# Variants of a nanobody against a Rhizobium DUF982 protein

The target is a DUF982 domain-containing protein from Rhizobium.

Target sequence: MEWDTPIEFDPVILMFHDPDRLLSVRTAIGAANALMKEFPCDDGEEFLAAIKVCLDVVQGNAAPGELRAAIIRAAAEAGITAIAVLH

Starting nanobody (VHH), numbered sequentially along the chain: EVQLVESGGGLVQPGRSLTLSCAASGFTISRGLNGWYRQAPGKQRELVAAILARLSTYADSVKGRFTISRDNAKNSIYLQMNSLRPEDTALYYCAANVDPYTGRAYWGQGTQVTVSS

Predicted starting complex, target first:
């Protein structure tokens, strides 16, 4: 079984350089993977807060939108440009 | 090939301890959200514990009794279960996420834990 229902939020596009590339983040699992695999540091205040929100969302103790906001803050802390996709 | 293999389940008396192990192959377990789920007969599957980076979360019913951990050198995650109770009886599944773009998770086949007098 995959996770029974993807825990989704409106996408955030993370922009990386060297080389230039884009990563779309729209699920709790995708956010967790991005934090662990793509971020340059694992000890920033906003990084750790985003990790905590990931765990809270997966446990059902926080809304997916809270994780979207936390990813944006963690990206800013790490010097990663984050673009919120609006509709 | 991506594979997760659980071990360590069994029949134990209440108040005893067990350690569940989950060995991963085909990917590096340290990079994603990893967790333990359980499902008792007639019940919905529930998240028991999850680990991401150096932070962990637990179901309220197991806080203070269970500890999740990860050993990157062995590419494995563990669940230390202390003070076991009959209501902990369930099939325990290891889950891991390997694909940052799809969010796909992989599951082991499960290991049975039975707590009975």

All structures and outcomes here come from computation, not from experimental measurement.

## 1. Positions 31, 52 and 101

Changing the binder's arginine 31 to leucine, leucine 52 to tyrosine and tyrosine 101 to phenylalanine gives a far poorer predicted binder than the starting design, which serves as the baseline. The variant has no reliable modelled placement. In the baseline, CDR2 Leu52 sits among the target's helical residues Ala32, Met36, Ile51, Cys54 and Leu55, while the other two positions contribute little contact. Tyrosine may be too bulky for this nonpolar patch, though its effect is not isolated.

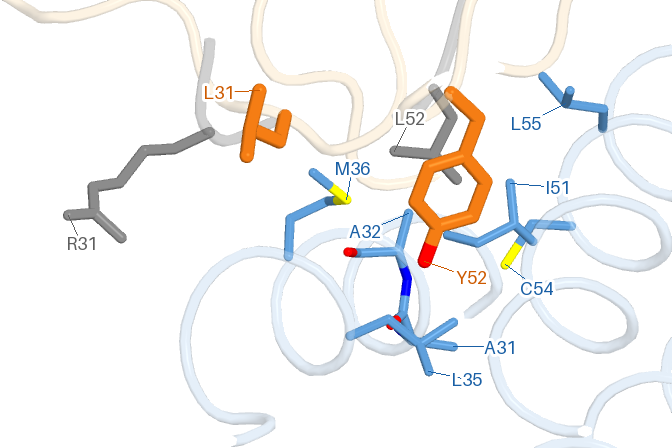
Leucine 52 to tyrosine and arginine 31 to leucine, overlaid on the baseline pose, with old side chains gray, new ones orange and target residues, including Met36 and Ile51, blue. In every panel, a dashed line is a polar contact in that particular model; some don't hold up in repeat predictions, and the text doesn't count them.

## 2. Positions 32, 56 and 104

With glycine 32 to serine, serine 56 to leucine and arginine 104 to histidine, predicted binding is about the same, and the baseline stays. Binder positions 32 and 104 make no lasting contact before or after, and position 56 only grazes target Leu55. A new hydrogen bond from binder Arg31 to the backbone of target Lys37 brings no evident benefit.

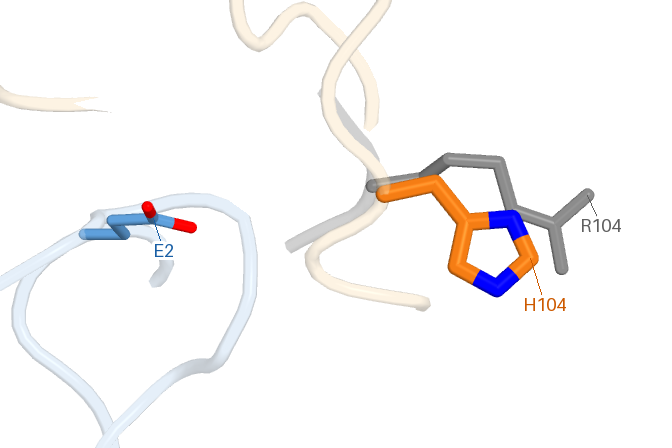
Arginine 104 to histidine, shown with target Glu2.

## 3. Position 100

Proline 100 to glutamate yields a comparable predicted binder and is not kept. The CDR3 proline rests against target Asn33 and Lys37. Glutamate instead forms a salt bridge with that lysine but also lies near target Glu38, so attraction and repulsion may cancel.

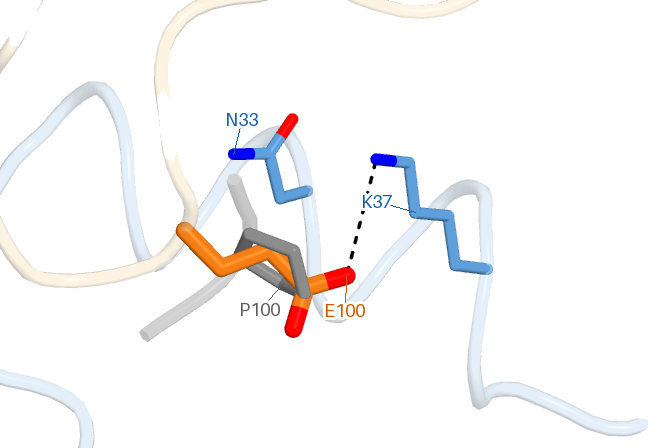
Proline 100 to glutamate, with target Asn33 and Lys37.

## 4. Position 52

Leucine 52 to asparagine makes a far poorer predicted binder. The leucine's packing around target Met36, Ile51 and Leu55 gives way to an uncertain binding mode. Asparagine is close to leucine in size, so the likely problem is polarity: an amide buried here would give up water and find few hydrogen-bond partners.

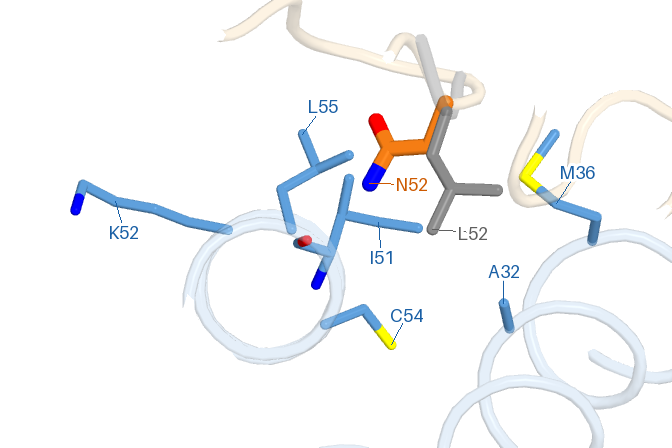
Leucine 52 to asparagine, overlaid on the baseline pose beside target Met36, Ile51 and Leu55.

## 5. Positions 31 and 100

The variant with arginine 31 to threonine and proline 100 to serine is neither a better nor a poorer predicted binder, and is set aside. In CDR1, Arg31 only brushes target Met36, whereas Thr31 leans on target Lys37. Binder Ser100 keeps the proline's contact with target Asn33 but loses the one with Lys37, so the gain and loss may balance.

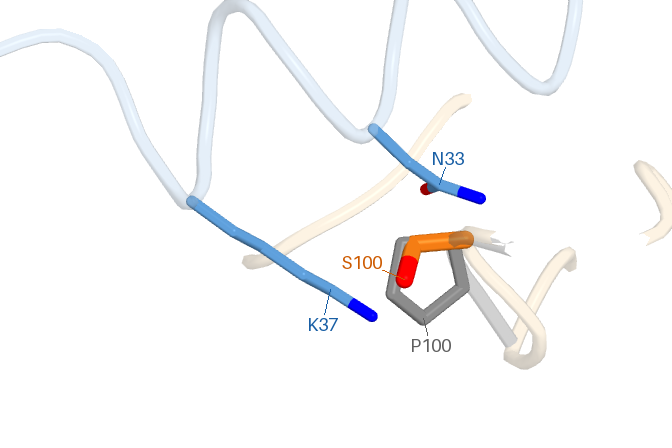
Proline 100 to serine, with target Asn33 and Lys37.

## 6. Positions 32, 52 and 104

Together, glycine 32 to threonine, leucine 52 to threonine and arginine 104 to valine produce a much poorer predicted binder. No dependable complex emerges. Binder positions 32 and 104 lack steady contacts in the baseline and accept other residues in variant 2, which points toward position 52. A short, partly polar threonine probably cannot cover the surface that leucine does.

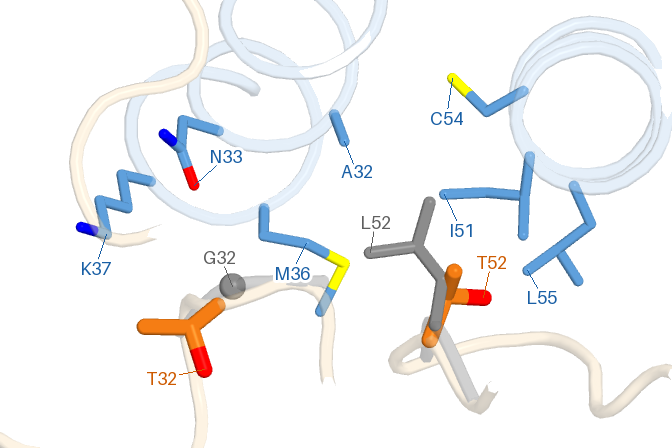
Leucine 52 to threonine and glycine 32 to threonine, overlaid on the baseline pose with target Met36, Lys37 and Ile51.

## 7. Positions 31 and 33

Arginine 31 to tyrosine with leucine 33 to glutamate is a far poorer predicted binder than the baseline. CDR1 Leu33 ordinarily lies against target Trp3 and Val58, and the variant cannot be placed with confidence. Burying a carboxylate against those hydrophobic side chains is a plausible cause, although the tyrosine may contribute.

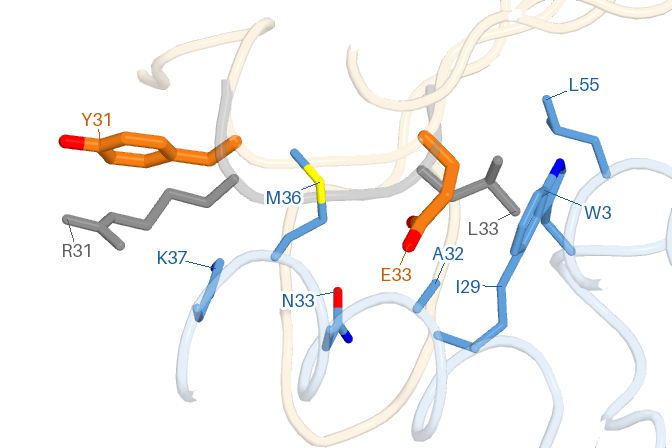
Leucine 33 to glutamate and arginine 31 to tyrosine, with target Trp3, Ile29, Met36 and Lys37.

## 8. Positions 54, 57 and 105

This variant changes arginine 54 to valine, threonine 57 to leucine and alanine 105 to methionine, and is a much poorer predicted binder. Its placement is unresolved. In the baseline, binder Arg54 hydrogen-bonds to the backbone of target Asp42, binder Thr57 touches target Leu55, and binder Ala105 meets target Trp3. Losing the hydrogen bond or crowding either packing site could explain the result.

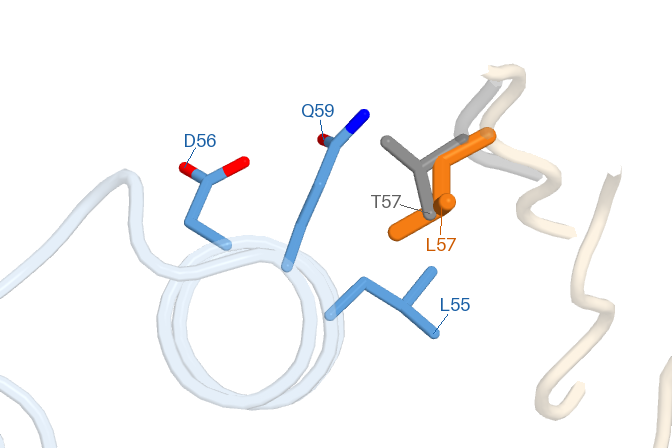
Threonine 57 to leucine, with target Leu55, Asp56 and Gln59.

## 9. Position 53

Alanine 53 to proline leaves the nanobody a far poorer predicted binder. The alanine follows Leu52 in CDR2 and fits against target Met36 and Ile51, while the proline variant finds no convincing fit. Proline restricts the backbone and removes its amide hydrogen, so it may distort the loop that presents both residues.

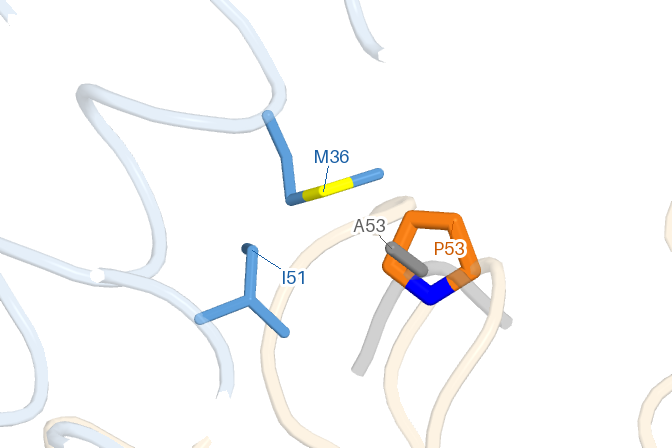
Alanine 53 to proline, overlaid on the baseline pose beside target Met36 and Ile51.

## 10. Positions 30, 33 and 52

Combining serine 30 to arginine, leucine 33 to phenylalanine and leucine 52 to phenylalanine gives a far poorer predicted binder. The modelled complex is unreliable. Binder Ser30 has no steady contact to lose, but both leucines sit on nonpolar target surface, around Trp3 and Ile51 respectively. Phenylalanine preserves their hydrophobic character, which suggests that shape matters too and that the two rings together may not fit.

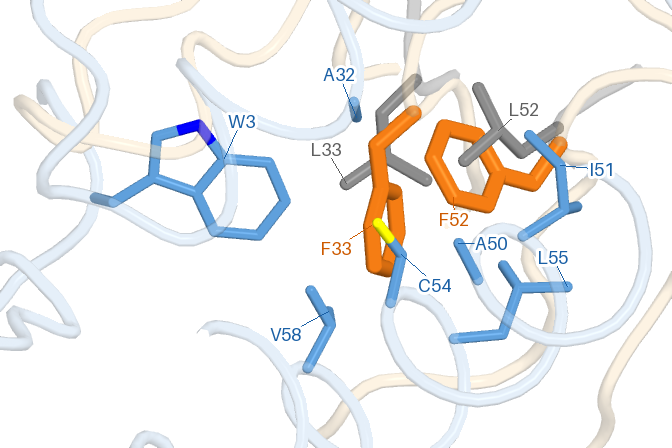
Leucines 52 and 33 to phenylalanine, overlaid on the baseline pose with target Trp3, Ile51, Leu55 and Val58.

## 11. Positions 32 and 52

After changing glycine 32 to tyrosine and leucine 52 to aspartate, the nanobody is a poorer predicted binder. It has no well-defined position on the target. Aspartate would bring a charge into the patch around target Met36 and Ile51, probably at a cost in lost hydration. The tyrosine, replacing a glycine with no steady contact, could add crowding.

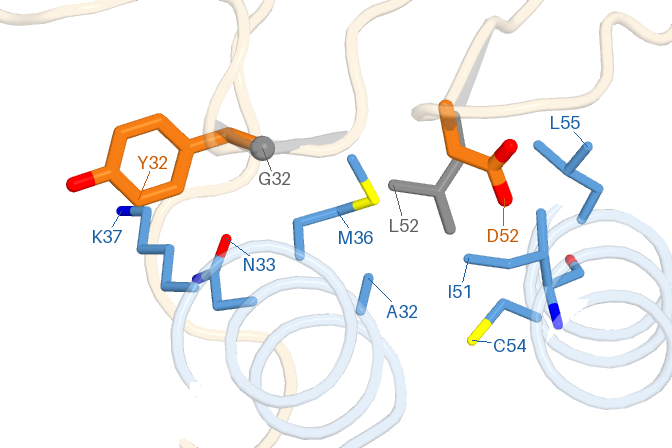
Leucine 52 to aspartate and glycine 32 to tyrosine, overlaid on the baseline pose with target Met36, Lys37 and Ile51.

## 12. Position 57

Threonine 57 to serine makes a better predicted binder and enters the baseline. This CDR2 residue keeps its contact with target Leu55 and now also touches and hydrogen-bonds to target Gln59. Removing the methyl group may free the hydroxyl to turn toward the glutamine. Elsewhere, framework Tyr37 gains contact with target Glu2 and a hydrogen bond to the backbone of target Trp3.

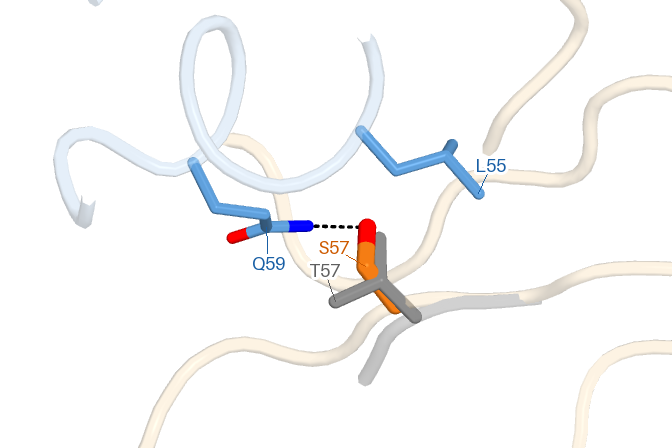
Threonine 57 to serine, with target Leu55 and Gln59.

## 13. Positions 52 and 100

Against the Ser57 baseline, leucine 52 to phenylalanine with proline 100 to alanine is a poorer predicted binder. The ring retains the leucine's partners and reaches target Leu35, and framework Arg45 gains a salt bridge with target Asp4. However, binder Ala53 loses contact with target Ile51, perhaps displaced by its larger neighbor. Position 100 only skims target Asn33 and Lys37 with either residue, though removing proline could loosen CDR3.

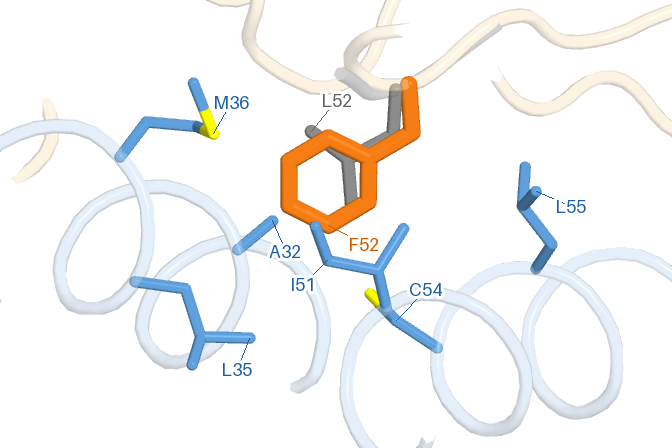
Leucine 52 to phenylalanine, with target Leu35, Met36, Ile51 and Leu55.

## 14. Position 31

Arginine 31 to lysine leaves predicted binding essentially unchanged, so the baseline stands. Arg31 here rests on target Lys37, while the lysine makes only glancing contact with target Asn33, Met36 and Lys37. Binder Tyr37 also loses its new contacts with target Glu2 and Trp3, suggesting that they are not essential to the gain in variant 12.

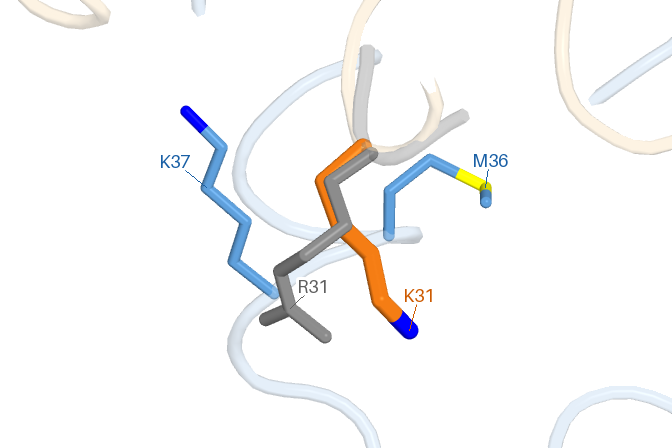
Arginine 31 to lysine, with target Met36 and Lys37.

## 15. Positions 34, 50 and 57

Asparagine 34 to glycine, alanine 50 to tyrosine and serine 57 to isoleucine result in a much poorer predicted binder. No trustworthy arrangement is found. Isoleucine lacks the hydroxyl that serine offers target Gln59, and tyrosine adds bulk where binder Ala50 just reaches target Leu55 and Gln59. Either could be responsible, as could extra flexibility from replacing binder Asn34, which only grazes target Trp3.

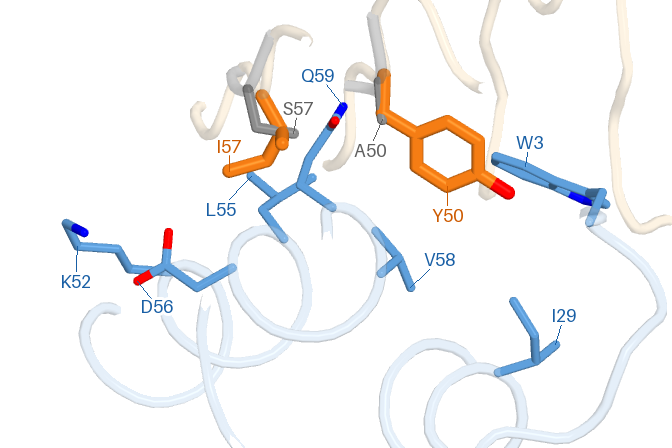
Serine 57 to isoleucine and alanine 50 to tyrosine, overlaid on the baseline pose with target Leu55, Val58 and Gln59.

## 16. Positions 97, 98 and 103

With asparagine 97 to serine, valine 98 to histidine and glycine 103 to aspartate, the variant is a better predicted binder, and all three CDR3 changes carry forward. Position 97 trades packing against target Ile29 for a hydrogen bond to target Asn33. His98 uses its backbone to hydrogen-bond to target Lys37, where valine has no steady contact.

Binder Asp103 touches and hydrogen-bonds to target Thr27, replacing glycine's faint contacts with target Ile29 and Asn33, and binder Pro100 now reaches target Leu23. The loop seems better matched to this polar surface, but no single change can take the credit.

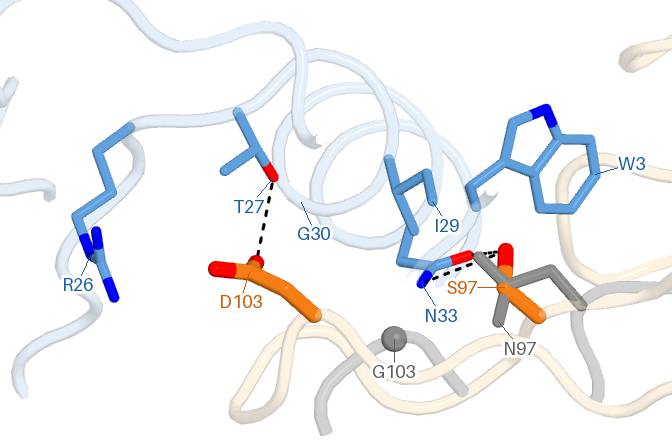
Asparagine 97 to serine and glycine 103 to aspartate, with target Thr27, Ile29 and Asn33.

## 17. Position 34

Asparagine 34 to leucine gives a predicted binder on a par with the baseline and is not adopted. The asparagine has no steady contact in this background, and leucine only brushes target Trp3. Binder Leu33 gains contact with target Ala32 and binder Tyr101 hydrogen-bonds to target Glu38, but these additions bring no clear advantage.

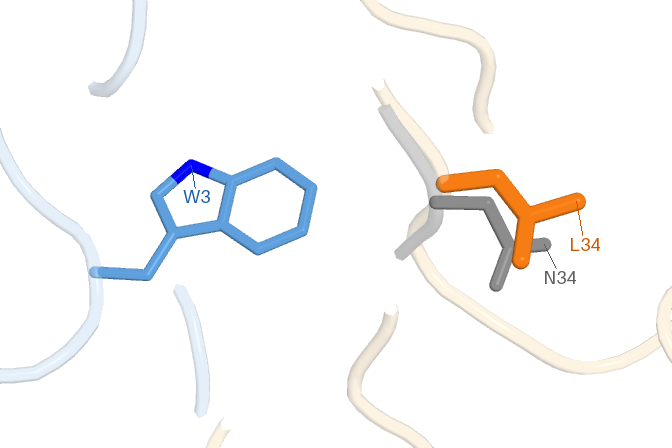
Asparagine 34 to leucine, with target Trp3.

## 18. Positions 31 and 34

Pairing arginine 31 to lysine with asparagine 34 to leucine produces a better predicted binder, and both changes are kept. Baseline Arg31 touches target Lys37 with their positive charges close together. Lys31 lies against target Met36 and Lys37 without that close approach of charges, while Leu34 again just reaches target Trp3. Binder Leu33 gains packing with target Ile29 and Ala32, and the backbone of framework Leu47 hydrogen-bonds to target Gln59, although binder Asp103 loses its packing against target Thr27.

Neither change helps alone, so they may cooperate in seating CDR1. The lysine's solo test precedes the CDR3 changes, however, so it may instead depend on that background.

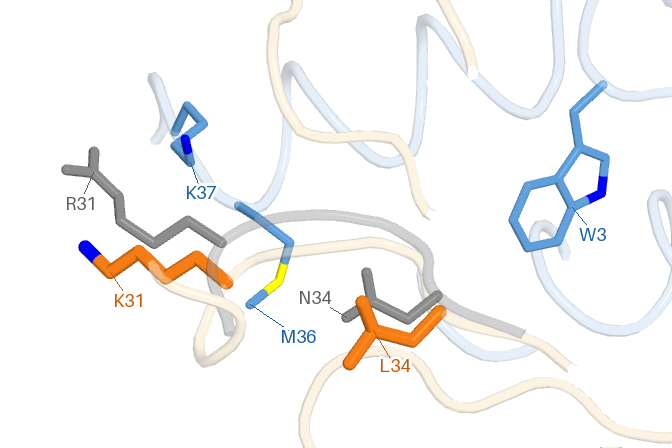
Arginine 31 to lysine and asparagine 34 to leucine, with target Trp3, Met36 and Lys37.

## The resulting design

Variant 18 is the best design overall and a far better predicted binder than the start, with a confidently modelled interface. It carries Lys31, Leu34, Ser57, Ser97, His98 and Asp103.

Final sequence: EVQLVESGGGLVQPGRSLTLSCAASGFTISKGLLGWYRQAPGKQRELVAAILARLSSYADSVKGRFTISRDNAKNSIYLQMNSLRPEDTALYYCAASHDPYTDRAYWGQGTQVTVSS

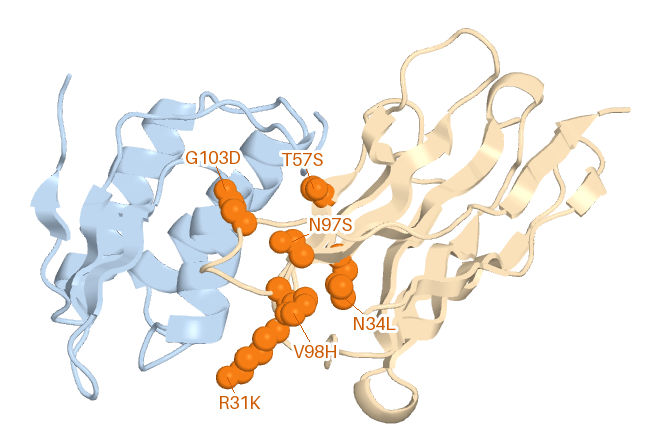
The whole final complex, with the target pale blue, the binder pale orange and side chains that differ from the start as orange spheres.

## What this target wants from a binder

The predictions favor a closely fitted aliphatic core. Binder Leu52 covers target Ala32, Met36, Ile51, Cys54 and Leu55, supported by the binder's small Ala53 and its Leu55. Binder Leu33 meets target Trp3, Ile29 and Ala32, and binder Tyr37, Ala95 and Ala105 also lie against that tryptophan.

Around the core, they favor short hydrogen-bonding side chains: Ser57 for target Gln59, and Ser97 and Asp103 for target Asn33 and Thr27, the latter two tested only together with His98. Lys31, beside target Met36 and Lys37, is favored in combination with Leu34.

The clearest changes to avoid are asparagine at binder position 52 and proline at 53. Every other replacement of Leu52, whether polar, charged or aromatic, also occurs in a poorer predicted binder, though alongside other changes. The same caveat applies to glutamate or phenylalanine at 33 and larger hydrophobic residues at 57. An added salt bridge or extra contact does not by itself ensure better predicted binding; the gains come with the core intact and the surrounding loops adjusted.